# Tuning a nanobody against a winged helix-turn-helix regulator

The target was a winged helix-turn-helix transcriptional regulator from Pseudomonadota.

Target sequence: MNLKEGSLDQTFIALADPTRRAILARLNEGEARVTEIAEPFPISLNSVSKHIRLLERAELVKRERVGREHVLSLNPNGLDEVAAWIEETKSFWLTRFAALDALLKKKKAEGT

Starting nanobody, numbered sequentially along the chain: EVQLVESGGGLVQAGGSLRLSCVASGIGAFLEIMAWYRQPPGNERDWVATITDDGTAYADSVKGRFTVSRDNAKNTLYLQMNSLEPEDTATYYCWDMVRGIWGQGTLVTVSS

Folding the sequences together gives this model.
Amino acid sequence: MNLKEGSLDQTFIALADPTRRAILARLNEGEARVTEIAEPFPISLNSVSKHIRLLERAELVKRERVGREHVLSLNPNGLDEVAAWIEETKSFWLTRFAALDALLKKKKAEGT
Amino acid sequence: EVQLVESGGGLVQAGGSLRLSCVASGIGAFLEIMAWYRQPPGNERDWVATITDDGTAYADSVKGRFTVSRDNAKNTLYLQMNSLEPEDTATYYCWDMVRGIWGQGTLVTVSS
Repeated sequence: MNLKEGSLDQTFIALADPTRRAILARLNEGEARVTEIAEPFPISLNSVSKHIRLLERAELVKRERVGREHVLSLNPNGLDEVAAWIEETKSFWLTRFAALDALLKKKKAEGT
Repeated sequence: EVQLVESGGGLVQAGGSLRLSCVASGIGAFLEIMAWYRQPPGNERDWVATITDDGTAYADSVKGRFTVSRDNAKNTLYLQMNSLEPEDTATYYCWDMVRGIWGQGTLVTVSS
């Protein structure tokens, strides 16, 4: 696996916007055309399309042409890198805090 | 874990009004991009209205009659429904578009 900061950065940047997270949540309920995704948002179709391109560039969303229409869906592997980074970082934090707590308890028990 | 609970549904005569509420509760509950959907008997859920920090949007069938609003201090989303028609009969759901969470719904019946 090739884990680069740029790839991880692109995913975090894509997720750091509530409109883009809402688009992902809509696609979690099934694939959709751009016009269907855009319908409930009070922004232009062009603005929604820009958000979708950012999600595609981050490999969170994929596009398939079906006849004259484009259908968007989640990329099932798109969150794998971010999820791995978060789990590793959280595990490391928990281990460090447990070690510090044990050290502080040992120093108290030794007195003086 | 955020939960959404709708209220305010009931039986109303055509031409009447109702105000629906949706309360978000739980740790970290706050409103970002929120929507109302409705499911007429025997049909699929249809989008009704959306509210964001940037504005509101409405389905054509409810424009001028329905108003979506929110009170962020109370974590409450509202739908003011005026000039109700029998075609507005449905179960109304609130939806947190960012979290992808649905409420359990409140029934509105409009009689002629």

Every structure and every effect of a sequence change described here was predicted by computation, not measured.

## CDR3 and the neighboring Thr50

Trial 1 made the substitution V98Y in the binder's CDR3, where Val98 had rested against Pro18 and Arg21 on a helical part of the target. The V98Y form was predicted to perform far worse than the working design, at this point the starting nanobody. No reliable bound structure emerged, so no new contacts could be read. A tyrosine ring may have been too large for the space that valine filled.

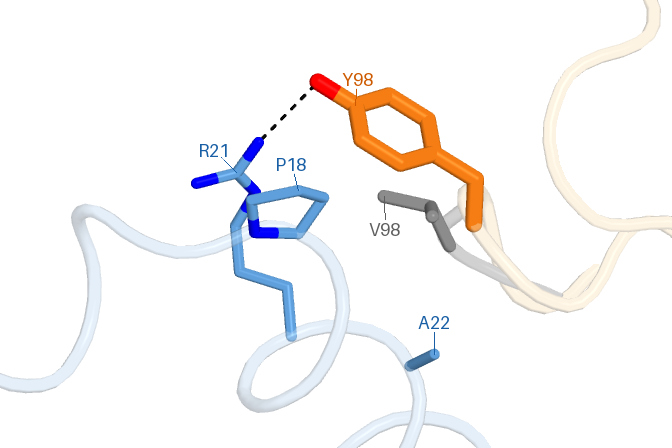
V98Y beside target Pro18, Arg21 and Ala22, with the old side chain in gray, the new one in orange and target residues in blue. Here and below, any dashes link polar atoms that lie close in one sampled model; only those that persist from model to model count as bonds in the text.

Trial 2 combined T50V in CDR2 with M97F in CDR3. The binder's Thr50 had touched target Pro40 and hydrogen-bonded to its backbone, while its Met97 lay against Pro40 and Phe41 in the same target loop. The predicted outcome, relative to the working design, was a heavy loss. The binder's placement became uncertain. Valine resembles threonine in shape but lacks its hydroxyl, and phenylalanine is stiffer than methionine, so either change could have been responsible.

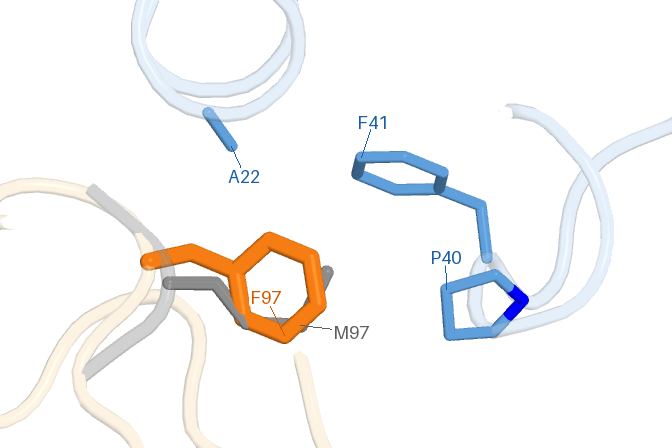
M97F near target Ala22, Pro40 and Phe41, with the variant laid onto the earlier design's pose.

Trial 3 paired T50L with V98P, replacing the threonine bonded to target Pro40 and the valine beside target Pro18 and Arg21. With these substitutions, the binder was expected to grip the target far less well. It had no dependable position in the model. Leucine cannot supply a side-chain hydrogen bond and proline restricts the backbone, but this trial could not separate their effects.

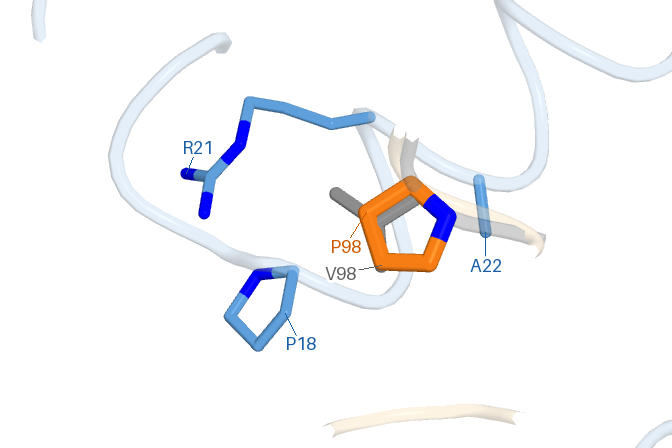
V98P near target Pro18, Arg21 and Ala22, with the variant superimposed on the earlier design's pose.

Trial 4 changed the binder by G100Q, at a CDR3 glycine that had only grazed target Ala25. What followed for predicted binding was impairment. Yet Gln100 leaned on Ala25 and hydrogen-bonded to its backbone, and the binder's Asp54 gained a contact with target Ile43. These contacts did not explain the loss, although CDR3 may have benefited from glycine's backbone freedom.

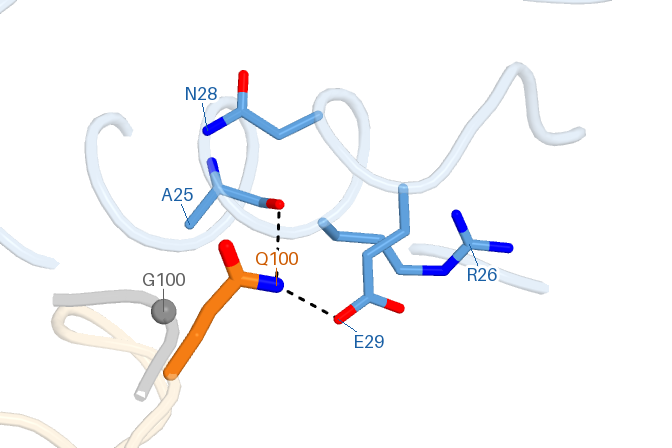
G100Q beside target Ala25, Arg26, Asn28 and Glu29.

Trial 5 tested T50V with M97L, again replacing two binder residues that met target Pro40, with Met97 also reaching Phe41. This form performed far worse in the prediction than the working design. The model gave no trustworthy complex. Leucine is a milder replacement for methionine than phenylalanine, which cast suspicion on T50V, the substitution shared with trial 2, without clearing either change at position 97.

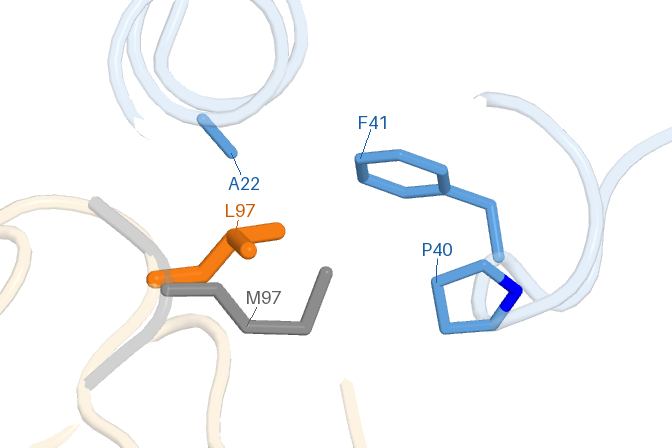
M97L near target Ala22, Pro40 and Phe41, with the variant placed on the earlier design's pose.

## Positions facing Pro18 and Pro40

Trial 6 joined I33D to T50V. Alongside Thr50 and its bond to target Pro40, the binder's CDR1 residue Ile33 had nestled against target Pro18, Thr19 and Phe41. Compared with the working design, the computed result was a large loss. No clear binding arrangement remained. Putting a charge against this mostly nonpolar patch could have been costly, as could removing the threonine hydroxyl.

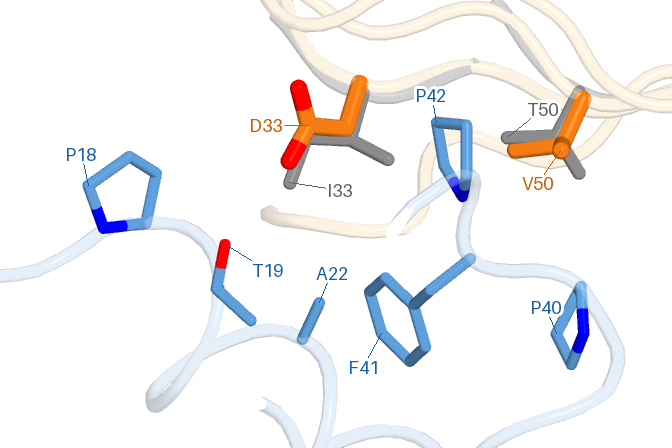
T50V and I33D with target Pro18, Thr19, Ala22, Pro40, Phe41 and Pro42, the variant overlaid on the earlier design's pose.

Trial 7 introduced I33P and T50Y at the same two binder positions, which had bridged the target's Pro18 region and its Pro40 loop. The modelled grip on the target was much weaker. The resulting structure was too uncertain to interpret. Proline might have distorted CDR1, while tyrosine carries its hydroxyl much farther from the backbone than threonine does.

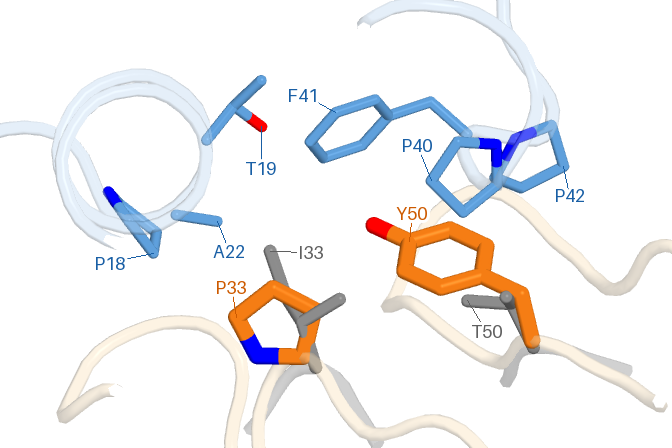
T50Y and I33P with target Pro18, Thr19, Ala22, Pro40, Phe41 and Pro42.

Trial 8 made T50F and G100V, exchanging the threonine at target Pro40 and the glycine that skimmed target Ala25. Severe impairment of predicted binding followed. The binder found no convincing placement. Both substitutions added nonpolar bulk, and crowding at either site or the missing hydrogen bond could have accounted for the result.

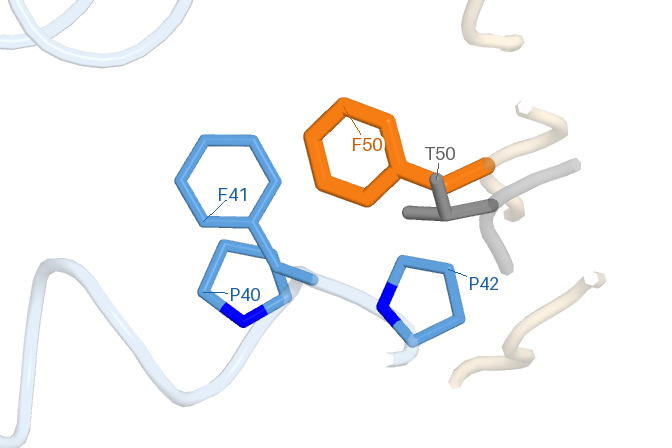
T50F beside target Pro40, Phe41 and Pro42.

Trial 9 tested T50N alone, putting another polar side chain in place of the one bonded to the target's Pro40 backbone. The T50N form was predicted to fall far below the working design. Its contacts could not be established. This isolated change suggested that polarity was not enough: asparagine can donate a hydrogen bond, but its reach and geometry differ from threonine's.

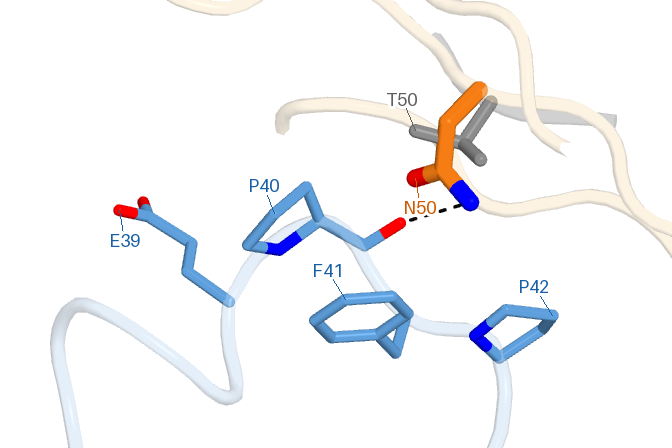
T50N beside target Glu39, Pro40, Phe41 and Pro42.

Trial 10 made V98D, where the binder's valine had contacted target Pro18 and Arg21. The expected outcome against the working design was a steep loss. Aspartate could in principle pair with Arg21, but no credible complex formed in the model. Together with V98Y, this suggested a site suited to compact nonpolar side chains. None of the substitutions so far was carried forward.

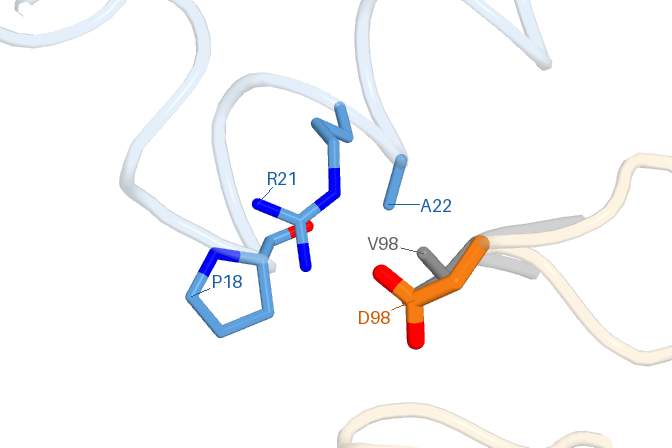
V98D near target Pro18, Arg21 and Ala22, with the variant laid onto the earlier design's pose.

## CDR2 along the Glu39–Pro42 stretch

Trial 11 made A57K in CDR2, where the binder's alanine had sat against target Pro42. With A57K, the binder was predicted to grip the target better, and this variant became the working design. Lys57 kept the Pro42 contact and added hydrogen bonds to the backbone of target Glu39 and Phe41. Its long side chain probably brought a positive amino group within reach of carbonyl oxygens where the target's helix gives way to a loop.

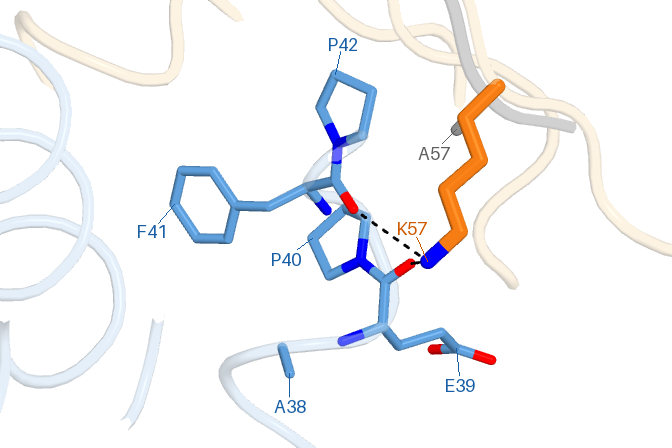
A57K beside target Ala38, Glu39, Pro40, Phe41 and Pro42.

Trial 12 changed the working design by T50K, replacing the threonine that touched and hydrogen-bonded to target Pro40. The computed effect was a drastic impairment, and Thr50 stayed. No reliable contacts could be assigned. Although lysine had suited position 57, it was probably too long or too costly to bury here, where a short hydroxyl-bearing side chain already reached the target backbone.

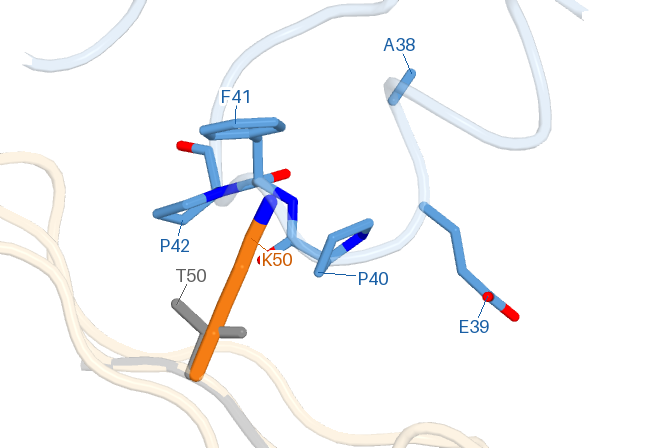
T50K near target Ala38, Glu39, Pro40, Phe41 and Pro42, with the variant superimposed on the earlier design's pose.

## The helical surface and the adjoining loop

Trial 13 combined E32L with V98P. The binder's Glu32 had formed a salt bridge with target Arg21 in the starting model, but by now only brushed Pro18 and Arg21, both of which Val98 contacted. This form was predicted to outperform the working design, and both substitutions were kept. Leu32 remained marginal, Pro98 sat against Pro18, and the binder's Met97 gained a contact with target Ala22. Proline may have steadied CDR3 against the helix, though the credit could not be divided. The result also pointed toward T50L as the likelier problem in trial 3.

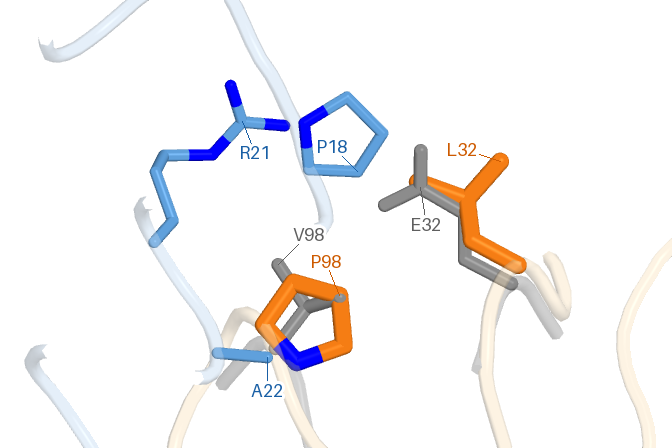
V98P and E32L beside target Pro18, Arg21 and Ala22.

Trial 14 paired L32I with K57D. The binder's Leu32 had made only glancing contact with target Pro18 and Arg21, whereas Lys57 bonded to the Glu39 and Phe41 backbone and lay against Pro42. The predicted outcome was a major loss relative to the working design. The binding arrangement became unresolved. K57D was the more plausible cause, since charged aspartate cannot donate hydrogen bonds to carbonyls, but it was not tested alone.

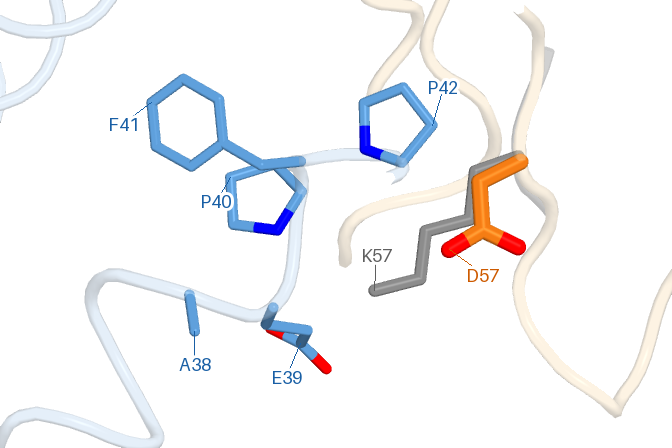
K57D beside target Ala38, Glu39, Pro40, Phe41 and Pro42.

Trial 15 made T50I and W95F. The binder's Thr50 still bonded to the target's Pro40 backbone, and its CDR3 residue Trp95 rested on target Ala25 and Glu29. The expected grip was far poorer than the working design's. The model could not place this variant with confidence. Isoleucine lacked the hydroxyl and phenylalanine offered a smaller ring surface, so either could have undermined the fit.

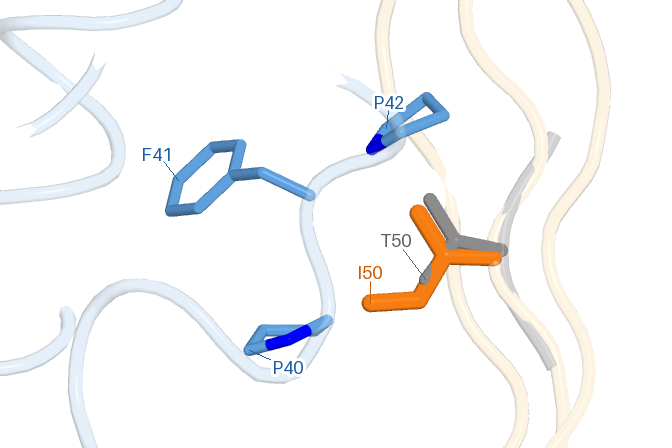
T50I near target Pro40, Phe41 and Pro42, with the variant overlaid on the earlier design's pose.

## Around Pro42 and Ile43

Trial 16 changed CDR2 by T52S and T56L. The binder's Thr52 had pressed against target Pro42, which Thr56 scarcely reached. What followed was an enhancement of predicted binding, and both substitutions entered the working design. Ser52 and Leu56 each touched Pro42 only lightly, while the binder's Asp54 gained a contact with target Ile43. CDR2 may have settled differently, but the contacts offered little explanation, since that same Asp54 contact had accompanied a loss in trial 4.

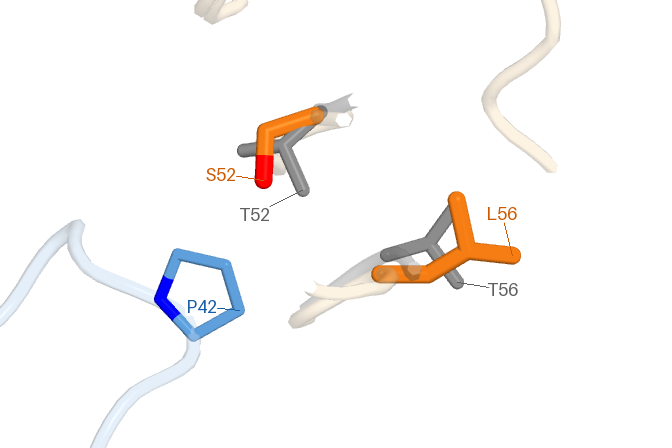
T52S and T56L beside target Pro42.

Trial 17 combined D54Y with the reversion P98V. The binder's Asp54 had lain against target Ile43, and its Pro98 against target Pro18 and Ala22. This form was predicted to perform worse than the working design and was set aside. Tyr54 merely skirted target Asp17, Thr19, Pro42 and Ile43. Val98 contacted Pro18 and Arg21, and the binder's Thr50 gained a contact with Pro42. Either the loosely seated tyrosine or the loss of proline's rigidity might have been to blame.

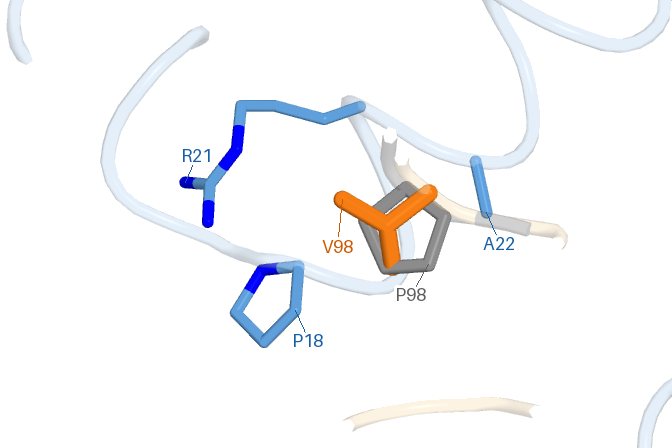
P98V beside target Pro18, Arg21 and Ala22.

Trial 18 paired K57H with P98A, replacing the lysine that contacted target Glu39, Phe41 and Pro42 and the proline against target Pro18 and Ala22. The computed outcome was a large loss, leaving the working design unchanged. His57 kept the backbone hydrogen bonds and lay against Pro40, Phe41 and Pro42. Ala98, however, hardly reached Pro18, Arg21 or Ala22, and the binder's Trp95 lost its contact with target Glu29. This suggested that CDR3 had loosened, although histidine's weaker tendency to carry a positive charge may also have mattered.

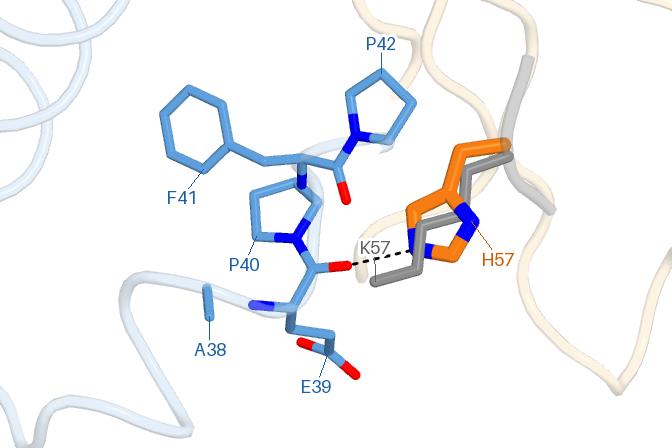
K57H beside target Ala38, Glu39, Pro40, Phe41 and Pro42.

## The interface as a whole

The best design came from trial 16 and carried E32L, T52S, T56L, A57K and V98P. It was predicted to bind far better than the starting nanobody, with a confidently modelled interface.

Final sequence: EVQLVESGGGLVQAGGSLRLSCVASGIGAFLLIMAWYRQPPGNERDWVATISDDGLKYADSVKGRFTVSRDNAKNTLYLQMNSLEPEDTATYYCWDMPRGIWGQGTLVTVSS

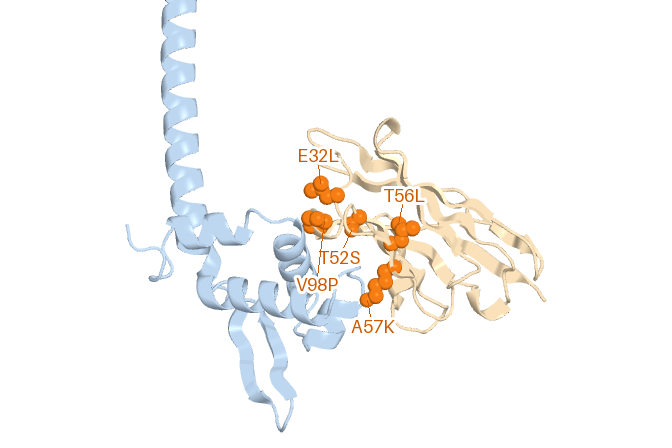
The whole final complex, with the target in pale blue, the binder in pale orange and side chains that differ from the start as orange spheres.

Along the target's Glu39–Ile43 stretch, the predictions favored side chains that hydrogen-bond to the backbone. The binder needed the short hydroxyl-bearing Thr50 at Pro40, and gained from the long, positive Lys57 reaching Glu39 and Phe41. Its framework Trp47 covered Glu39 and Pro40, while Asp54 met Ile43. Ser52 and Leu56 were favored as a pair despite their slight contacts.

On the target's helical surface, the predictions favored nonpolar packing. The binder's Ile33 and compact Pro98 met Pro18, Trp95 covered Ala25 and Glu29, and flexible Met97 linked Ala22 to Pro40 and Phe41. Pro98 was favored together with Leu32, and the initial salt bridge to target Arg21 appeared dispensable.

The clearest changes to avoid in the binder were replacing Thr50, placing a large ring or a negative charge at position 98, and exchanging Gly100 for glutamine. Paired substitutions gave weaker warnings against acid at position 33 or 57 and alanine at position 98. Overall, the predictions favored well-aimed hydrogen bonds to the target's backbone and snug packing against its helical surface over simply adding contacts.